# Fitting an antibody to histidine-rich glycoprotein

The target is a cystatin domain of human histidine-rich glycoprotein, a plasma protein. The site combines hydrophobic side chains on strands with charged ones on nearby helices and loops.

Target sequence: VSPTDCSAVEPEAEKALDLINKRRRDGYLFQLLRIADAHLDRVENTTVYYLVLDVQESDCSVLSRKYWNDCEPPDSRRPSEIVIGQCKVIATRHSHESQDLRVIDFNCTTSSVSSALA

Starting antibody Fv: VH: QVQLQESGPGLVKPSQTLSLTCSFSGFSVSDSKFILGWIRQPSGKGLEWLAHINYKDKKRYNPSLKSRLTISKDTSKNQVSLKITSVTAADTAVYFCAHRDKVTRSLDYWGQGTLVTVSS VL: DIQMTQSTSSLSASVGDRVTITCRASQSVGNILNWYQQKPGKAVKLLIYYASYLQSGVPSRFSGSGSGTDYTLTISSLQQEDFATYFCQQALSRTLTFGQGTKLEIK

Predicted complex (target, then binder):
Amino acid sequence: VSPTDCSAVEPEAEKALDLINKRRRDGYLFQLLRIADAHLDRVENTTVYYLVLDVQESDCSVLSRKYWNDCEPPDSRRPSEIVIGQCKVIATRHSHESQDLRVIDFNCTTSSVSSALA
Amino acid sequence: QVQLQESGPGLVKPSQTLSLTCSFSGFSVSDSKFILGWIRQPSGKGLEWLAHINYKDKKRYNPSLKSRLTISKDTSKNQVSLKITSVTAADTAVYFCAHRDKVTRSLDYWGQGTLVTVSS
Amino acid sequence: DIQMTQSTSSLSASVGDRVTITCRASQSVGNILNWYQQKPGKAVKLLIYYASYLQSGVPSRFSGSGSGTDYTLTISSLQQEDFATYFCQQALSRTLTFGQGTKLEIK
């Protein structure tokens, strides 16, 4: 497993977050805030991505079926309702280009921005 | 590689409409990373966000100014425009065009700004 | 709207000094806090995003820290080219808001 530049895996992080959002059934779609950590491993023809993603709930319900990039941050007039979190993700892609990214496993933890301590 | 250049009238009379144009290069209006906005700075004062527009033509405005602002884009010219109606001396400022990173939400590329003075 | 306050409007310092500029938000902004450098006649430059991460091409003497409502920008050894105005900005909410700026001048 090798560390990698987080900017180099931005497309994979964005796709992984989209796939995670599609598996969620309540709350609001997560938007990507940053890639907190990224490692990759190449096993034969497969690249494995180990991603840690900082996220924020947007103004779109998960039931909206929207792409998270089309959503906006929430209104500042409701600060106690703003939710941030972190998702730890394992995803794979074949190195034969054109293969879709697949999320193998993920775990997300969230809290309100007022109670999220370092 | 990303470049932004503002253009504006320089001088506008009170009650008229101020029109600004941002010409850009280094990214496509159809790219999901396309988010451009306008920020202004009155002389000796801080920065005030005005509006931004994304690749799907979704528009957002500063609520305090929303009734007077219109942002638009012209994909054929690689331009984003801002109009401010019914201007007063309070609208005298340097106006900046800036790109917003969709992930970090930072304003990662700015133009050099264009001064607009509202005076009789 | 989330109000951003930079309590110091002007600072005087000498080359080589360690300088700290502060920014306070009216509510917690969850580290979604950026810092910018402005020099007259030049495009504004992003320095720090997400409270503590350096933008590409920014010298390592710049650092950001803080959490919740209180954030700082630190310049560890001030250089001649660092005399400028510095702004913080929150992006937690839809309406972007900036601090009023801190001008750093040669003593």
């Amino acid at each position: 497993v090798s560390p990698t530049d987080c900017s180099a895996v931005e497309p994979e992080a964005e796709k992984a977050l989209d796939l995670i959002n599609k598996r969620r059934r309540d709350g609001y779609l997560f938007q990507l805030l940053r890639i907190a950590d990224a490692h990759l491993d190449r096993v034969e023809n497969t690249t494995v991505y180990y991603l840690v993603l900082d996220v924020q709930e947007s103004d779109c319900s998960v039931l909206s079926r929207k792409y998270w990039n089309d959503c906006e941050p929430p209104d500042s007039r409701r600060p106690s309702e703003i939710v941030i979190g972190q998702c730890k993700v394992i995803a794979t892609r074949h190195s034969h280009e054109s293969q879709d990214l697949r999320v193998i496993d993920f775990n997300c933890t969230t809290s309100s921005v007022s109670s999220a301590l370092a | 590689q990303v470049q932004l250049q503002e253009s504006g009238p320089g001088l506008v009379k009170p009650s008229q409409t101020l029109s600004l144009t941002c010409s850009f290069s280094g990214f496509s209006v159809s790219d999901s990373k396309f988010i451009l906005g306008w920020i202004r700075q009155p002389s000796g004062k801080g920065l005030e966000w005005l509006a931004h527009i994304n690749y799907k033509d979704k528009k957002r405005y500063n609520p305090s100014l929303k009734s007077r602002l219109t942002i638009s884009k012209d994909t054929s010219k690689n331009q984003v425009s801002l109009k401010i109606t019914s201007v007063t001396a309070a609208d005298t400022a340097v106006y900046f065009c800036a790109h917003r990173d969709k992930v970090t939400r930072s304003l990662d590329y700015w133009g050099q700004g264009t001064l607009v003075t509202v005076s009789s | 709207d989330i109000q951003m306050t930079q309590s110091t409007s002007s600072l005087s310092a000498s080359v080589g000094d360690r300088v700290t500029i502060t920014c306070r938000a009216s509510q917690s902004v969850g580290n979604i806090l950026n810092w910018y450098q402005q020099k007259p006649g030049k495009a504004v430059k992003l320095l720090i995003y997400y409270a503590s991460y350096l933008q590409s091409g920014v010298p390592s003497r710049f650092s950001g820290s803080g959490s919740g409502t209180d954030y700082t920008l630190t310049i560890s050894s001030l250089q001649q080219e660092d005399f400028a105005t510095y702004f913080c900005q929150q992006a937690l909410s839809r309406t972007l808001t900036f601090g009023q700026g801190t001008k750093l001048e040669i003593k």

All structures and binding effects here are computed predictions, not measurements. Numbering is sequential along each chain. Binder residues carry VH or VL, and all others belong to the target. Each variant is made from the parent, the best design so far, and compared with it.

## The VL loops and VH R105

VL V29 and VL G30 both graze V113, and the glycine also brushes I84. Does VL V29F with VL G30I enhance binding?

Result: No, it greatly reduces predicted binding. No reliable pose emerges, perhaps because this edge cannot accommodate both larger side chains.

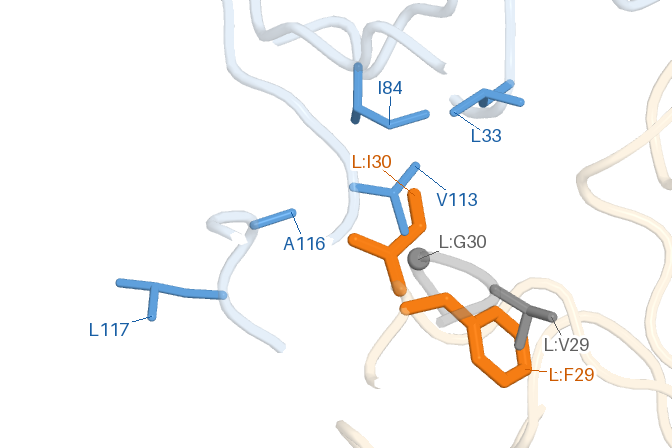
VL V29F and VL G30I by target I84 and V113, with old side chains gray, new ones orange and target residues blue. In every panel, a dashed line is a polar contact in that particular model; only those that persist from model to model count as bonds in the text.

VH R105 hydrogen-bonds to Q31 and Q56, and VL Y53 to R34. VL L92 rests against I82 and V113, while VL R94 salt-bridges D59. Does a variant with VH R105N, VL Y53W, VL L92F and VL R94M bind more tightly than the parent?

Result: No, it is predicted to bind far less tightly. Its placement is uncertain. Losing both arginines' polar contacts is a plausible cause, though no mutation is isolated.

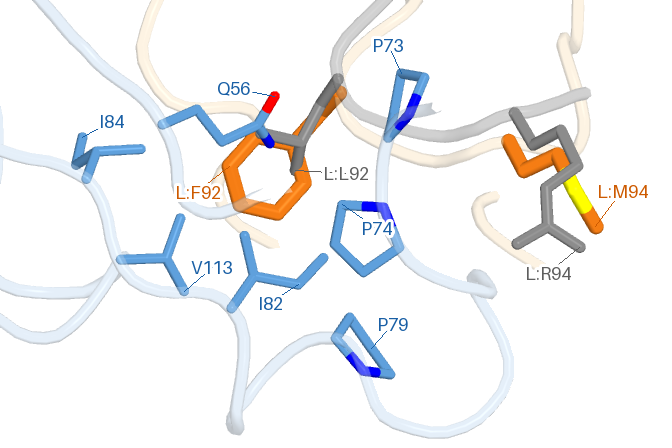
VL L92F and VL R94M with target Q56, P73 and I82.

VL S28 bonds to the V113 backbone, and VL I32 touches L33. What would you anticipate from VL S28W and VL I32Y, plus VH R105H and VL R94W at those same arginines?

Result: A large decline in predicted binding. There is no trustworthy pose to inspect, but the rings may crowd the site while removing polar contacts.

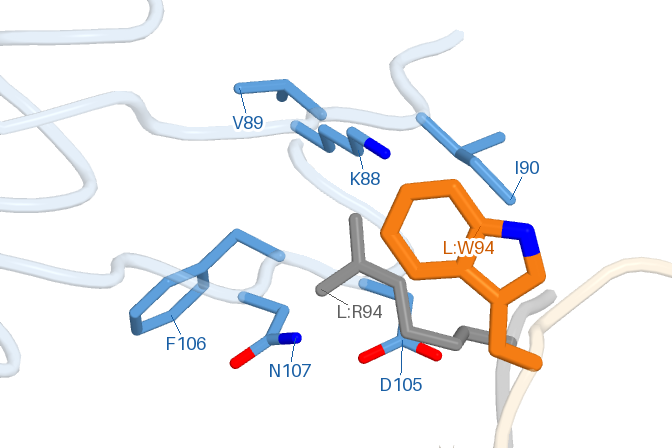
VL R94W with target K88, I90 and F106, the old binder laid onto the new pose.

## Around D70 and the VL loops

VH K56 forms a salt bridge with D70, and VL S93 lies against S76. Would VH K56N with VL S93Q count as affinity-maturing?

Result: No, predicted affinity stays flat. VH N56 hydrogen-bonds to D70, and VL Q93 reaches I82 as well as S76. These contacts may offset the lost charge pair.

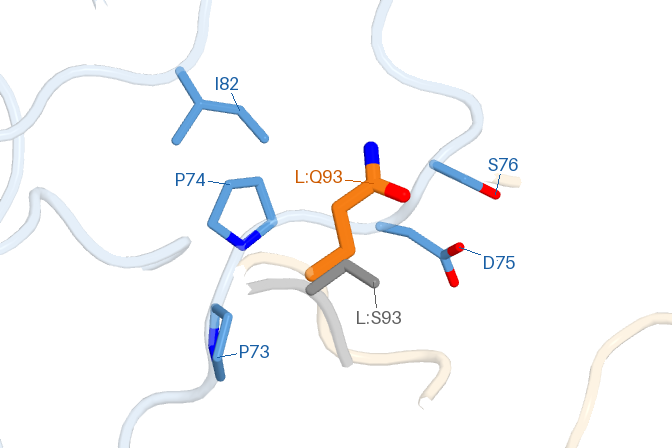
VL S93Q with target S76 and I82.

VH K33 skims E10, VH R105 holds Q31 and Q56, and VL V29 and VL G30 border V113. Is the effect of VH K33H, VH R105H, VL V29F and VL G30M positive, negative or null?

Result: Strongly negative for computed affinity. No dependable complex is found. VL V29F and VH R105H each recur from earlier setbacks, making both suspects.

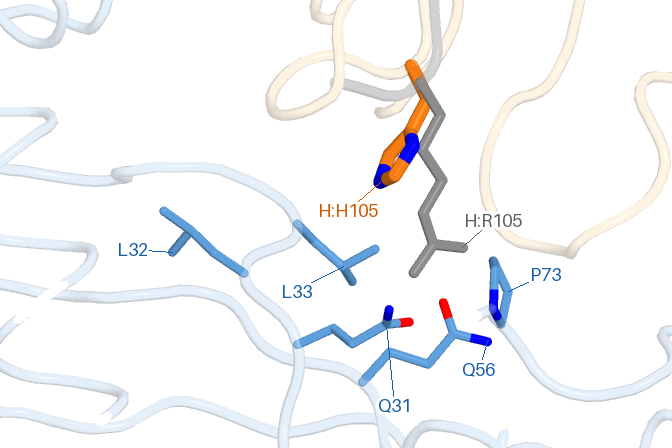
VH R105H with target Q31, Q56 and P73.

VH K58 contacts D70 and E72, while VH D101 has no steady target partner. VL Y53 holds R34, and VL L92 meets Q56, I82 and V113. Does combining VH K58D, VH D101G, VL Y53N and VL L92V enhance binding?

Result: No, predicted binding is essentially unaltered. VH D58 lets go of the target, VL N53 only grazes R34, and VL V92 keeps just its backbone bond to Q56. New contacts, including VH H52 against E72, may compensate.

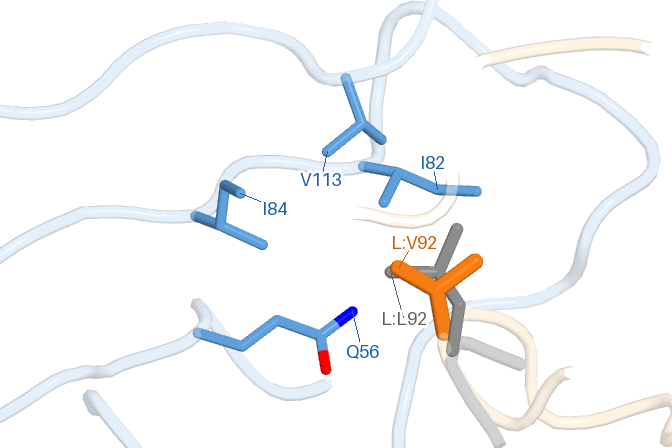
VL L92V with target Q56, I82 and V113.

## The L33 strand and the I82 patch

VL G30 sits lightly against I84 and V113. VL Y50 covers L33 and R34 and hydrogen-bonds to D54. Does VL G30E with VL Y50D bind more tightly than the parent?

Result: No, about as tightly in the prediction. VL E30 settles against I84 and V113 and makes a backbone hydrogen bond to R34, while VL D50 loses most of the ring's contacts. Gain and loss may cancel, and the starting design remains the parent.

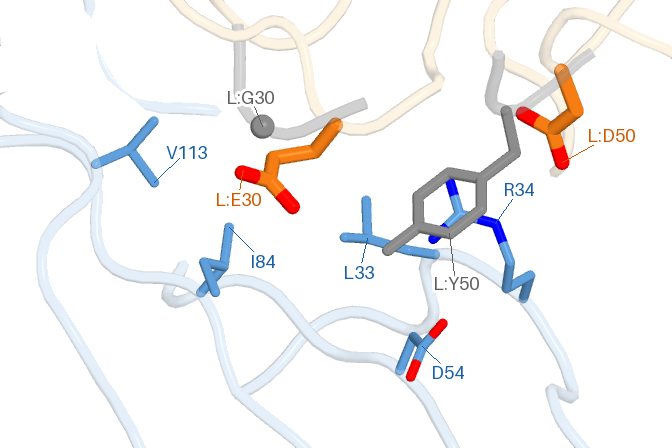
VL G30E and VL Y50D with target L33, R34, D54 and I84.

VL I32 leans on L33, and VL S93 on S76. If you tried VL I32V with VL S93Y, what would you anticipate?

Result: An improvement in predicted binding, and both mutations carry forward. VL V32 still touches L33, while VL Y93 lies against R77 and I82. A broad ring suits both arginine's long side chain and isoleucine's hydrocarbon, so tyrosine is the likelier contributor, although it is not tested alone.

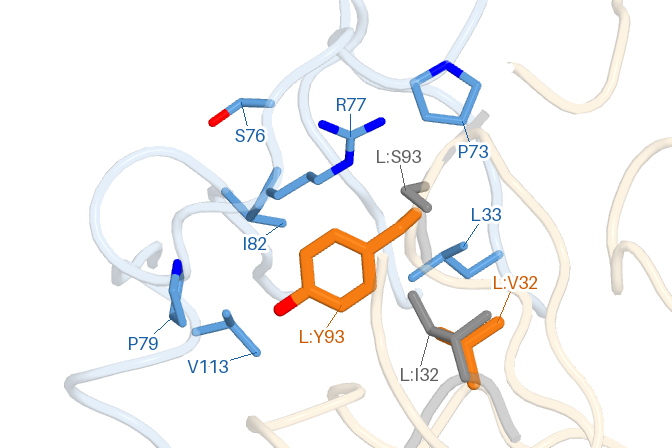
VL S93Y and VL I32V with target L33, R77 and I82.

VL Y53 engages R34, and VL L92 nestles against I82 and V113. Would VL Y53G with VL L92N mature affinity?

Result: No, it sharply erodes predicted affinity, leaving no convincing pose. Asparagine at VL 53 was tolerated alongside valine at VL 92, so the trouble may be a polar amide facing the hydrophobic patch, glycine loosening CDR-L2, or both.

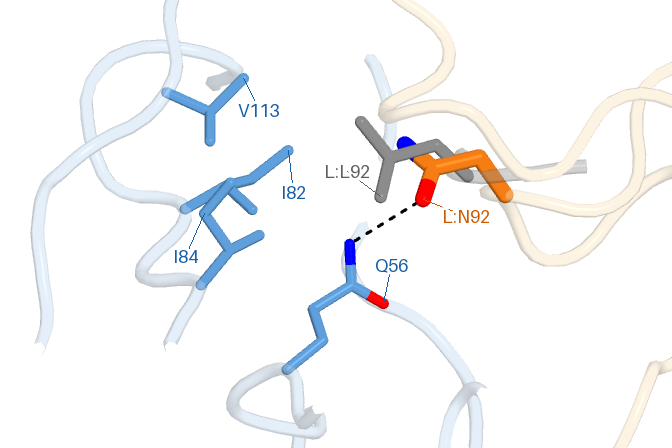
VL L92N with target Q56, I82, I84 and V113.

## CDR-H3 beside L32

VH V103 contacts L32 and L33, and VL Y53 bonds to R34. VL N31 and VL L96 make no lasting target contact. Is the effect of VH V103I, VL N31K, VL Y53T and VL L96P positive, negative or null?

Result: Positive for predicted affinity, and this becomes the parent. VH I103 keeps both leucines and extends to E10 and E14, while VL K31 reaches A118. VL T53 only brushes R34, and VL P96 stays off the target. Broader packing may explain the gain, but the credit cannot be divided.

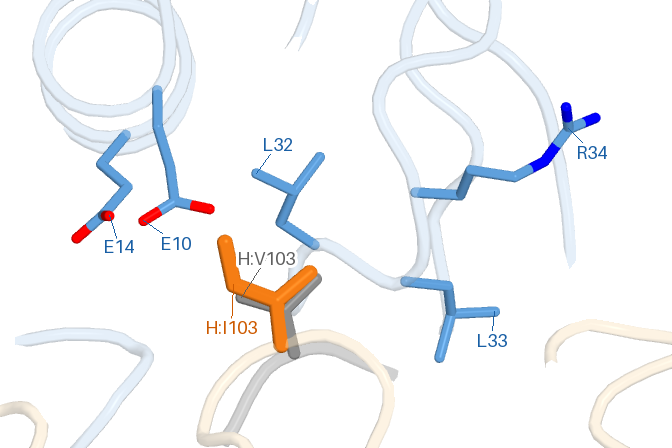
VH V103I with target E10, E14, L32 and L33.

VH S32 now only grazes N69, and VH T104 scarcely meets L33. Does VH S32P with VH T104G enhance binding?

Result: Yes, it enhances predicted binding, and both mutations are kept. VH P32 remains marginal, but VH G104 forms backbone-to-backbone hydrogen bonds with L32 and L33. Removing the side chain probably lets the loop approach the strand, though proline could also help by shaping CDR-H1.

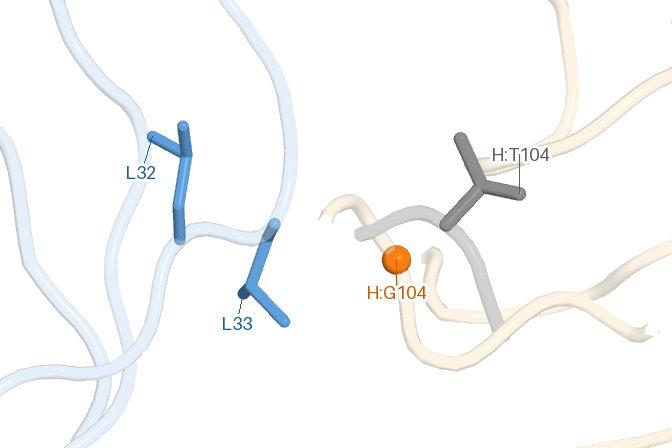
VH T104G with target L32 and L33.

## The acidic residues and the rim

VH R60 and VL R94 both salt-bridge D59. VL K31 now skims A118, and VL V32 touches L33. Does a variant with VH R60Y, VL K31V, VL V32Y and VL R94Y bind more tightly than the parent?

Result: No, it is predicted to bind less tightly. VL V31 reaches R34 and VL Y32 bonds to D54. VH Y60 and VL Y94 still touch E72 and D75, respectively, but lose D59. Neutral rings probably suit this acidic region poorly, even though VH K58 picks up a bridge to D59.

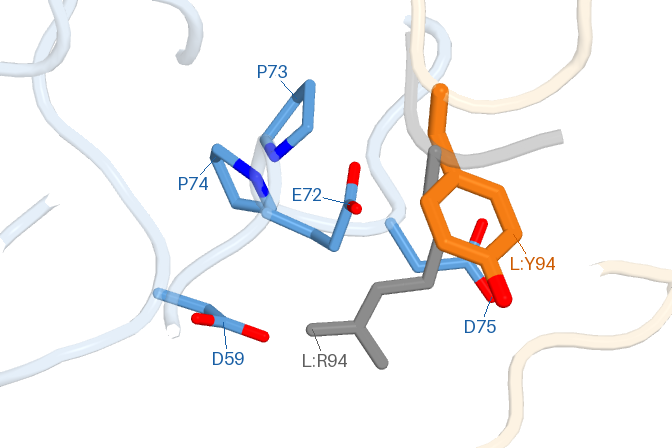
VL R94Y with target D59, P73 and D75.

Neither VH L107 nor VL V29 consistently touches the target in this parent. What would you anticipate from VH L107F with VL V29I?

Result: Essentially no change in predicted binding. VH F107 stays out of contact and VL I29 merely brushes V113, so they seem to add little to the interface.

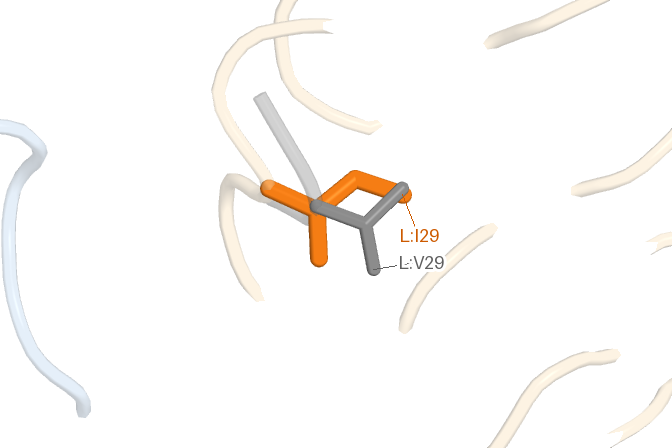
VL V29I, with no target residue close enough to draw.

VH R60 pairs with D59. VH K102 pairs with E14, bonds to Y67 and lies along W68 and N69. Would VH R60K with VH K102M be affinity-maturing?

Result: No, computed affinity stays flat. Both salt bridges go, but VH K60 still touches E72 and VH M102 fits against E14, Y67, W68 and N69. Retained packing and a new bridge from VH K33 to E14 may cover the loss.

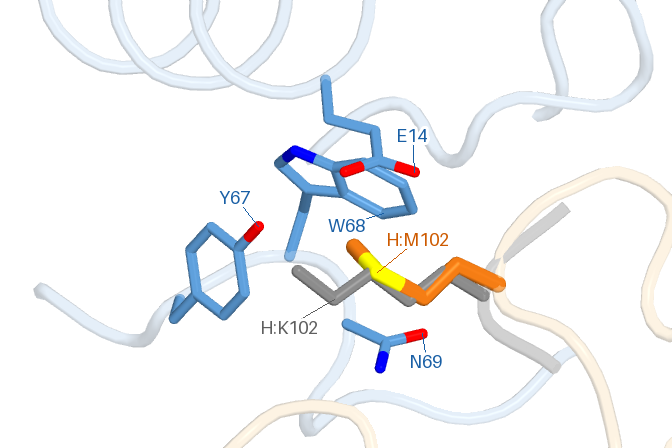
VH K102M with target E14, Y67, W68 and N69.

## The whole interface

The best design carries VH S32P, V103I and T104G with VL N31K, I32V, Y53T, S93Y and L96P. It is predicted to bind far better than the start, with a confidently modelled interface.

Final sequence: VH: QVQLQESGPGLVKPSQTLSLTCSFSGFSVSDPKFILGWIRQPSGKGLEWLAHINYKDKKRYNPSLKSRLTISKDTSKNQVSLKITSVTAADTAVYFCAHRDKIGRSLDYWGQGTLVTVSS VL: DIQMTQSTSSLSASVGDRVTITCRASQSVGKVLNWYQQKPGKAVKLLIYYASTLQSGVPSRFSGSGSGTDYTLTISSLQQEDFATYFCQQALYRTPTFGQGTKLEIK

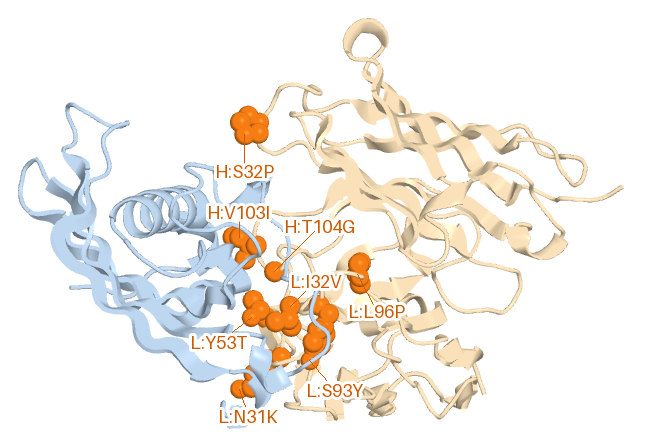
The final complex, with the target pale blue, the binder pale orange and mutated side chains as orange spheres.

Because mutations came in groups, preferences at single positions are inferences. Along the target's L32 and L33, the predictions favor a close-fitting CDR-H3, with hydrophobic VH I103 beside VH G104, whose backbone bonds to the strand. Around I82, they favor an aromatic ring at VL 93 and an aliphatic side chain at VL 92.

They also favor keeping VH R105 for Q31 and Q56, and VL R94 for D59, since every variant replacing either fares worse. VH 56, VH 58 and VL 53 look more forgiving, and VH 102 accepts a long side chain with or without charge. The changes to avoid, on these predictions, are losing those two arginines, placing phenylalanine at VL 29 beside a bulky VL 30, and pairing a polar VL 92 with glycine at VL 53.